# Fitting a nanobody to a Bacillus oxidoreductase

How can one protein surface cover hydrocarbon side chains without stranding the polar groups among them? That was the problem posed by this site on an SDR family NAD(P)-dependent oxidoreductase from Bacillus haynesii. A helix offered isoleucine, leucine and alanine interrupted by glutamine, while nearby strands mixed greasy residues with histidine and threonine.

The target sequence: MKKAMIIGASFGIGKALAKQLSAAGVEVGLAARRYELLAKLRDDLPGPSYIKKVDTADSERSSILLKELLDEMNWADAVFICSGVGYLEGEMDWSKEKETIDVNVTGFVSCSNVLMEHFIENGRGHLVGISSIAALRGSGGAVTYAASKAFVSNYLKGLRQKVKKLGCDEIAVTEI

The starting binder, a 112-residue nanobody: EVQLVESGGGLVQAGGSLRLSCVASGINFEYAILAWYRQPPGNERDWVATIIDDVTDYADSVKGRFTVSRDNAKNTLYLQMNSLEPEDTATYYCWDIIHNIWGQGTLVTVSS

Computed backbone of the complex, before any changes:
Amino acid sequence: MKKAMIIGASFGIGKALAKQLSAAGVEVGLAARRYELLAKLRDDLPGPSYIKKVDTADSERSSILLKELLDEMNWADAVFICSGVGYLEGEMDWSKEKETIDVNVTGFVSCSNVLMEHFIENGRGHLVGISSIAALRGSGGAVTYAASKAFVSNYLKGLRQKVKKLGCDEIAVTEI
Amino acid sequence: EVQLVESGGGLVQAGGSLRLSCVASGINFEYAILAWYRQPPGNERDWVATIIDDVTDYADSVKGRFTVSRDNAKNTLYLQMNSLEPEDTATYYCWDIIHNIWGQGTLVTVSS
Repeated sequence: MKKAMIIGASFGIGKALAKQLSAAGVEVGLAARRYELLAKLRDDLPGPSYIKKVDTADSERSSILLKELLDEMNWADAVFICSGVGYLEGEMDWSKEKETIDVNVTGFVSCSNVLMEHFIENGRGHLVGISSIAALRGSGGAVTYAASKAFVSNYLKGLRQKVKKLGCDEIAVTEI
Repeated sequence: EVQLVESGGGLVQAGGSLRLSCVASGINFEYAILAWYRQPPGNERDWVATIIDDVTDYADSVKGRFTVSRDNAKNTLYLQMNSLEPEDTATYYCWDIIHNIWGQGTLVTVSS
């Protein structure tokens, strides 16, 4: 692994990945909603990095912006999809459930498509999905969050089988 | 040259505990991104736990029973397994994400 994109890089596991990968000599492309946090993270990294303000809840716009980030990086051989949200159980709240679906399901698939297209073009790459690292604010118990974790886990299994059927032996798909 | 060596597997009765170790060499262990996987007999390799610096995460099937940890002074990754069930029977592997290196595995058998 030499050049990785991290989607959801501004806090939590995504921020930890950025720091560890850069310290290990991996160049990193950083995508998240809050540009100021990305700029601060970039300035703290020991190696080369690229940043892009991306909101994966808007899958059309995020697809364009992720392609722009890839162009700025020239290429990537790995992606860590760390974007995720979750809400504490209790009252049913459509706007929170919708946000969870837009980020954890639609956004996840959209990001996966952009990077998988890139890896197929290059004949190699590693897509790493992080199904249980959603930024939980309290204990997880929300129905939509739990369902989105099951979706991501199953999606990654299907994507791994698809890559095998396409004969792309140098492309890996991993859940962590 | 990167090497990962798992140990601590064995036969244990249901409800028992084991602690697995993974000793790493040839890497800067402080910056390693490490995970545990398991392969049940006749099945595919399943994710168990990940540690990135001090951030940990677990598969739902092991949450509350398993704890991943690391000792940088010993270049060692640990998996503490409590309240073991027969379904936990598998070969357990450690994995270095950055180098894509797997250990040889250590067998855990949980008897009823």

Numbering ran sequentially along each chain, without an antibody scheme. Every structure and change in binding came from a prediction model, and nothing was measured at the bench.

At the outset, the binder's CDR1 and CDR2 loops lay against the helix, CDR3 reached the strands, and framework residues touched the end of the target chain. A script chose the substitutions, and each mutant was built on, and compared with, the best design so far.

## Asp57Asn

With Asp57Asn in CDR2, predicted affinity rose. The aspartate had hydrogen-bonded to the target's Ser132. Asparagine did so too, but also packed against that residue and bonded to its backbone. An amide can both donate and accept hydrogen bonds and is cheaper to bury than a carboxylate, which probably suited this loop. The mutant became the best design so far.

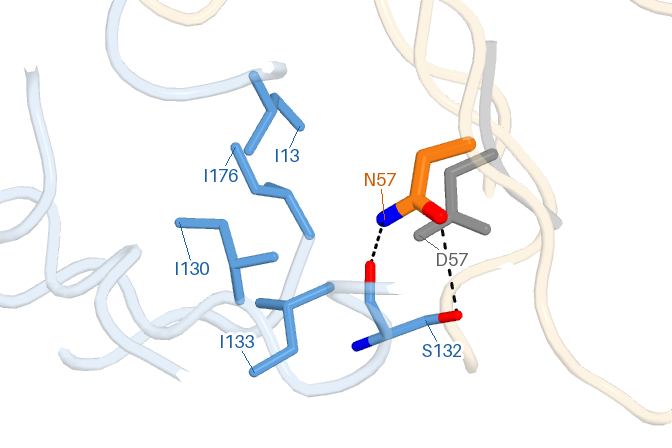
Asp57Asn near target Ser132 and Ile176, with the old side chain gray, the new one orange and the target's residues blue. Each close-up shows one of several predicted models, with close polar atoms joined by dashes; the text goes by what most predictions agree on, which may be fewer bonds.

## Tyr31Trp and Ile33Pro

The CDR1 pair Tyr31Trp and Ile33Pro had a negative predicted effect. Tyrosine had rested on the target's Ala23 and Ala24, whereas tryptophan only grazed Gln20. Proline kept isoleucine's contacts with Leu17 and Gln20 but fell short of Leu21, and the binder's Glu30 lost its backbone hydrogen bond to Gln20. Either substitution could have loosened the loop, and both were dropped.

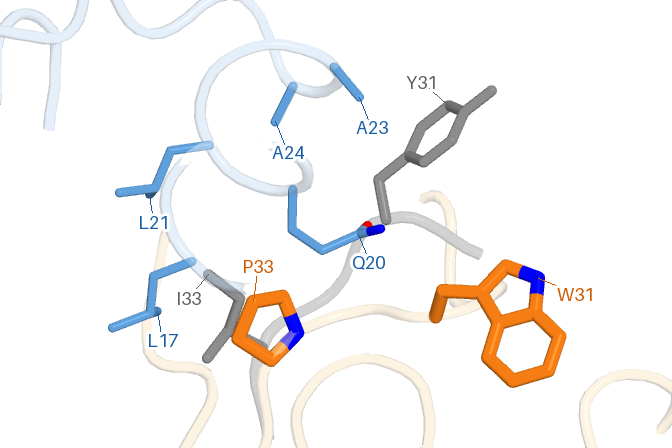
Tyr31Trp and Ile33Pro beside target Leu17, Gln20, Leu21, Ala23 and Ala24.

## Ile52Thr

Predicted affinity fell with Ile52Thr. This CDR2 isoleucine had spanned the target's Ile13, Ala16, Leu17 and Gln20, and the smaller, more polar threonine reached only Ile13 and Ala16. Backbone hydrogen bonds to Gln20 moved from the binder's Glu30 to Ala32 and Asp53, apparently without making up for the lost packing. Isoleucine stayed.

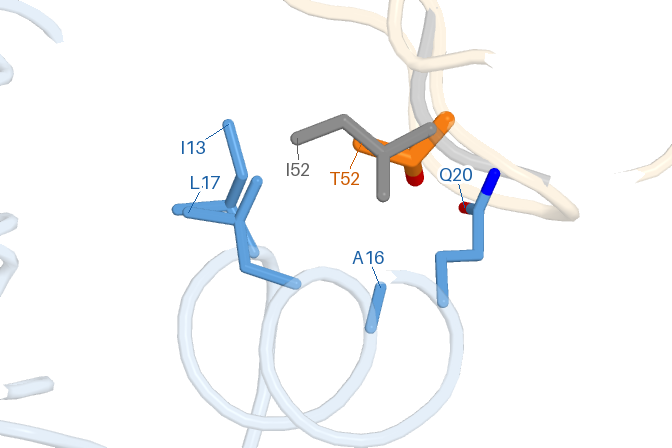
Ile52Thr against target Ile13, Ala16, Leu17 and Gln20.

## Ile97Trp and Ile98Glu

Combining Ile97Trp and Ile98Glu in CDR3 left predicted affinity about level. Tryptophan kept the target's Phe80, traded Ile176 for Leu21 and Ala78, and hydrogen-bonded to His126. Glutamate gave up isoleucine's packing on Leu21 and made a backbone hydrogen bond to Lys2. Gains and losses may have cancelled, and neither substitution was kept.

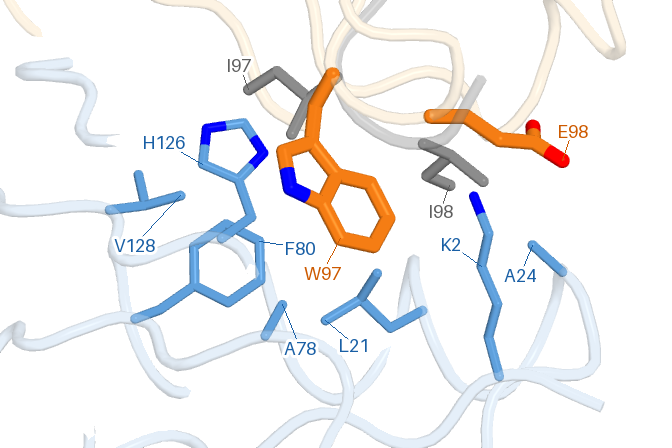
Ile97Trp and Ile98Glu among target Lys2, Leu21, Ala78, Phe80 and His126.

## Tyr31Phe and Ile52Gln

Tyr31Phe together with Ile52Gln brought a large decrease in predicted affinity. The model could no longer place the binder reliably, so there were no new contacts to read. Removing tyrosine's hydroxyl was chemically mild, while an amide in isoleucine's greasy seat on the helix looked more disruptive, but this mutant alone could not separate them. It was discarded.

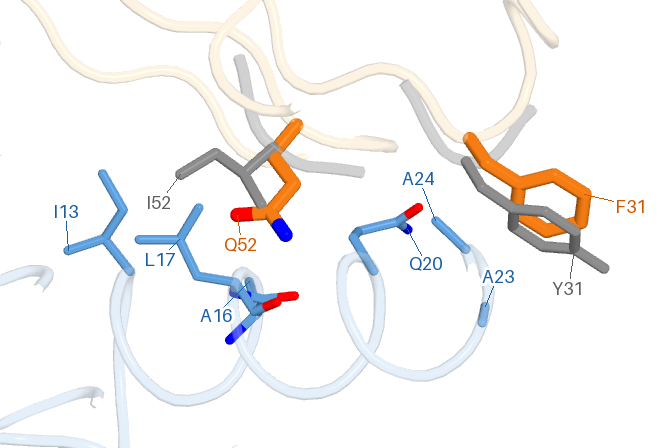
Tyr31Phe and Ile52Gln with target Ile13, Ala16, Leu17, Gln20, Ala23 and Ala24.

## Glu30Thr and Asp53Leu

For Glu30Thr with Asp53Leu, the predicted effect was strongly negative. Both original residues had touched the target's Gln20. Now the binder sat differently, with Thr30 in CDR1 making no lasting contact and Leu53 in CDR2 lying against Met1, Phe80 and His126. The added hydrocarbon may have favored another greasy patch at the expense of the original fit. Neither was retained.

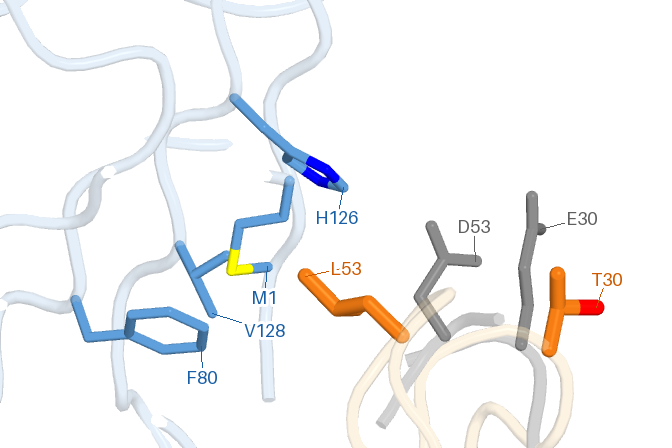
Glu30Thr and Asp53Leu near target Met1, Phe80 and His126, with the old binder laid onto the new pose.

## Ile52Leu

Ile52Leu decreased predicted affinity. Leucine still met the target's Ile13 and Leu17 but missed Ala16 and Gln20, and the binder's Glu30 again lost its hydrogen bond. Since leucine and isoleucine are isomers, the comparison suggested that shape mattered here as well as greasiness. Isoleucine remained.

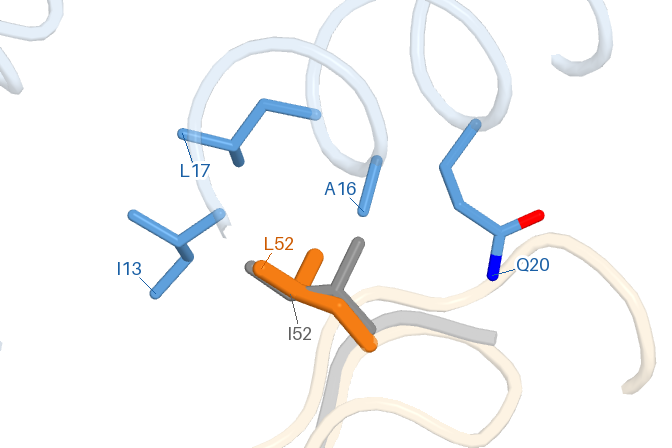
Ile52Leu against target Ile13, Ala16, Leu17 and Gln20.

## Ile52Asn and Tyr58Arg

Predicted affinity fell steeply with Ile52Asn and Tyr58Arg, both in CDR2. No trustworthy binding arrangement emerged. The tyrosine had only brushed the target's Ser132, so replacing the well-packed isoleucine with a short amide was the likelier cause, although the arginine could not be excluded. The pair was set aside.

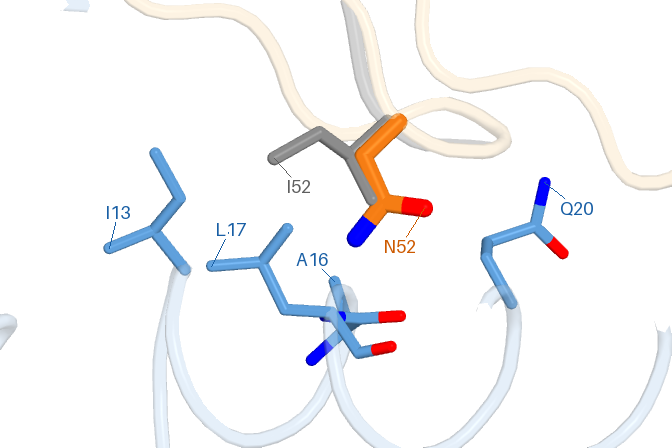
Ile52Asn by target Ile13, Ala16, Leu17 and Gln20, with the mutant laid onto the earlier design's pose.

## Ile33Leu

The predicted effect of Ile33Leu was negative. Leucine touched the same target residues as isoleucine, namely Leu17, Gln20 and Leu21, and the only visible loss was between the binder's Val55 and the target's Ala16. The contacts explained little, though branching closer to the backbone may have given isoleucine the snugger fit. It stayed in place.

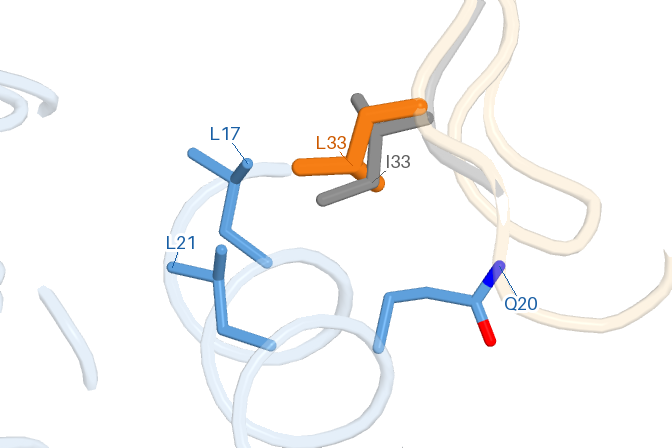
Ile33Leu facing target Leu17, Gln20 and Leu21.

## Tyr31Phe

On its own, Tyr31Phe was essentially neutral for predicted affinity and was not adopted. Phenylalanine covered the target's Ala23 and Ala24 as tyrosine had, so the hydroxyl seemed dispensable. This also pointed to Ile52Gln as the main cause of the earlier pair's large loss.

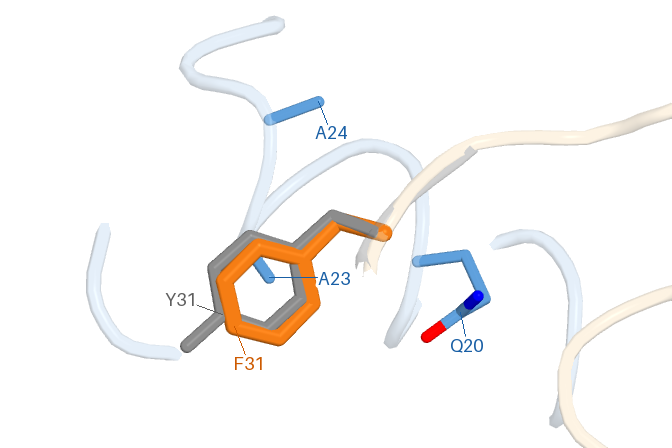
Tyr31Phe beside target Gln20, Ala23 and Ala24.

## Glu30Thr

Glu30Thr alone left predicted affinity practically unchanged, and glutamate stayed. The hydrogen bond to the target's Gln20 survived, as made sense for a bond from the binder's backbone. By inference, the earlier shift in position had owed more to Asp53Leu, alone or in combination.

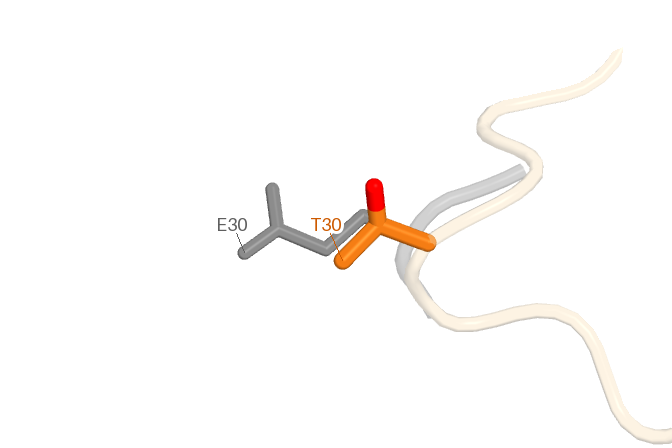
Glu30Thr, with no target residue close enough to be drawn.

## Ile33Trp

Ile33Trp made predicted affinity fall sharply. Isoleucine had nestled against the target's Leu17, Gln20 and Leu21, but with tryptophan the model found no convincing complex. The rigid indole was probably too bulky for a position where even leucine had fared worse. The substitution was dropped.

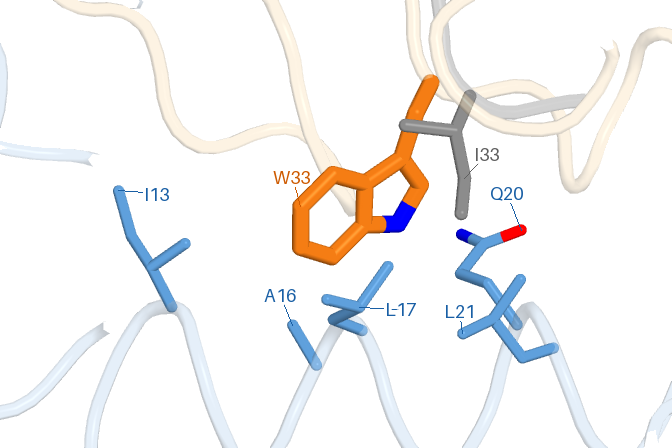
Ile33Trp with target Ile13, Ala16, Leu17, Gln20 and Leu21.

## Tyr31Thr and Asp54Thr

With Tyr31Thr and Asp54Thr, predicted affinity increased. Thr31 covered the target's Ala23 and Ala24 without needing a ring, and position 54 in CDR2 had no stable contact before or after. The gains appeared elsewhere: the binder's Glu44 hydrogen-bonded to Gln161, Thr50 packed on Ile176, and Asn57 bonded to the backbone of Ile176. The binder may have settled differently, but neither substitution could be credited alone. Both joined Asn57 in the best design so far.

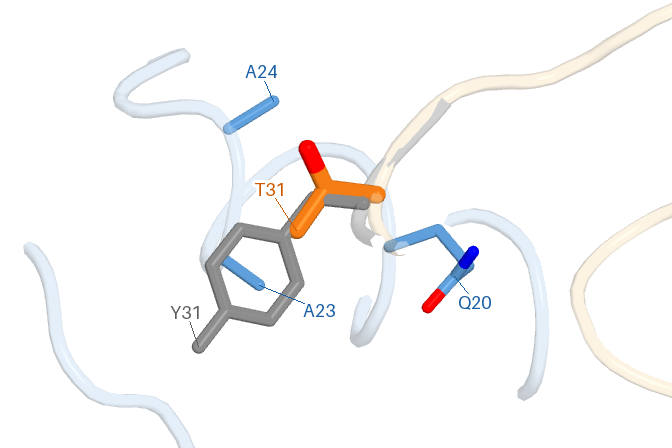
Tyr31Thr beside target Gln20, Ala23 and Ala24.

## Thr50Lys

Predicted affinity decreased with Thr50Lys in CDR2. Lysine kept threonine's packing on the target's Ile176 and added a hydrogen bond to its backbone. Other contacts rearranged, however, and the binder's Glu30, Tyr37 and Glu44 lost their links to Gln20, Thr174 and Gln161, respectively. Accommodating a long, charged side chain perhaps cost more than the new bond returned. Threonine was retained.

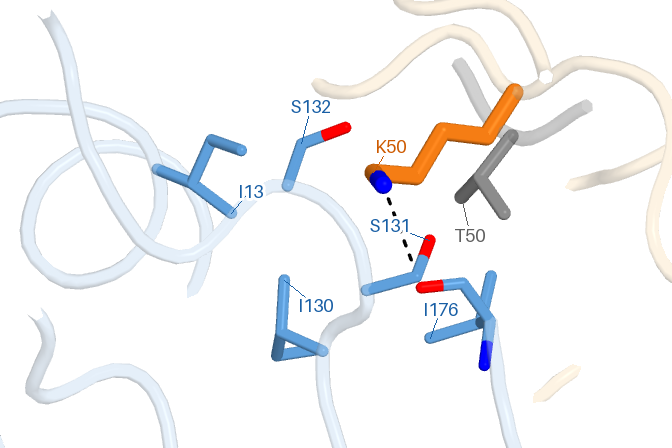
Thr50Lys among target Ile13, Ile130, Ser131, Ser132 and Ile176.

## Trp95Lys

Trp95Lys in CDR3 raised predicted affinity by a large margin. Tryptophan had lain across the target's His126, Thr174 and Ile176. Lysine concentrated on Thr174, packing against it and forming a hydrogen bond. Meanwhile the binder's Ile97 reached Val128 and Asn100 reached His126, although the recently gained bonds from Glu44 and Asn57 disappeared. A slimmer side chain with a polar tip plausibly matched the threonine and let CDR3 settle onto the strands. This mutant became the best design so far.

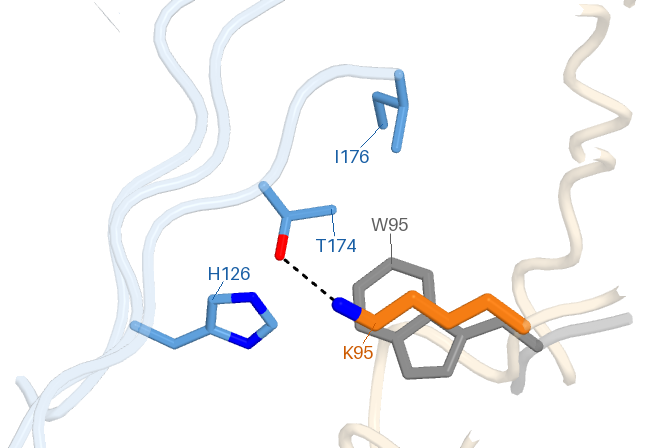
Trp95Lys facing target His126, Thr174 and Ile176.

## Thr31Val

Thr31Val had no appreciable predicted effect. Valine, nearly the same shape as threonine but with a methyl in place of the hydroxyl, made the same contacts with the target's Ala23 and Ala24. Once again a hydroxyl seemed unimportant at this position, and threonine stayed.

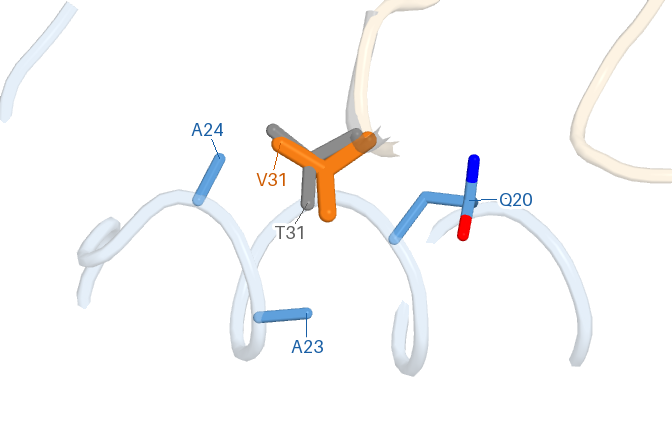
Thr31Val beside target Gln20, Ala23 and Ala24.

## Glu30Asp

Predicted affinity held about steady with Glu30Asp. The shorter acid preserved the backbone hydrogen bond to the target's Gln20, and the binder's Ala32 added its own. As with threonine, the side chain appeared to matter little, and the substitution was not kept.

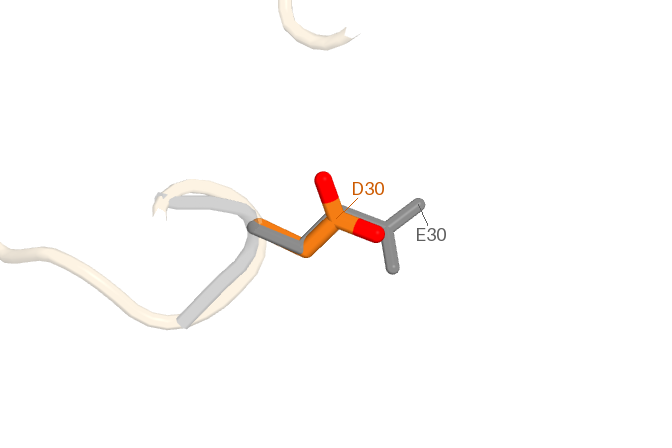
Glu30Asp, with no target residue near enough to be shown.

## What this target wanted from a binder

The best design overall carried Tyr31Thr, Asp54Thr, Asp57Asn and Trp95Lys. Its predicted affinity was far above that of the start, and its interface was modelled with confidence.

The final sequence: EVQLVESGGGLVQAGGSLRLSCVASGINFETAILAWYRQPPGNERDWVATIIDTVTNYADSVKGRFTVSRDNAKNTLYLQMNSLEPEDTATYYCKDIIHNIWGQGTLVTVSS

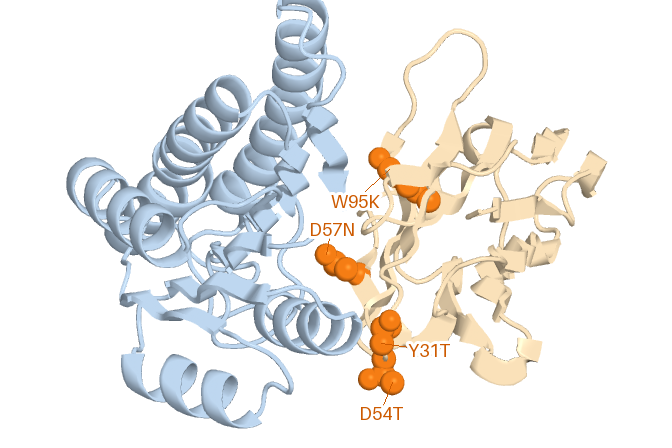
The whole final complex, with the target pale blue, the binder pale orange and the side chains that differ from the start as orange spheres.

On the helix from target Ile13 to Leu21, the predictions favored isoleucine at binder positions 33 and 52, where even leucine fell short. Position 31 accepted varied side chains that covered Ala23 and Ala24, and position 30 tolerated substitution while its backbone held Gln20.

Toward the strands and neighboring loop, they favored well-placed polar groups: asparagine at binder position 57 for Ser132 and, most strongly, lysine at 95 for Thr174. Beside these, the binder's Ile97 covered Phe80, Val128 and Ile176, and Ile98 covered Leu21. Framework residues completed the interface, though their contributions went untested: Tyr37 and Trp47 met the end of the target chain, while Asp46 and Asp60 formed salt bridges with the target's Lys157 and Lys149.

The predictions argued against bulk at binder position 33, polar residues at 52, lysine at 50 and probably leucine at 53. Overall, they favored closely fitted hydrocarbon on the helix, with new hydrogen bonds added only where that fit was preserved.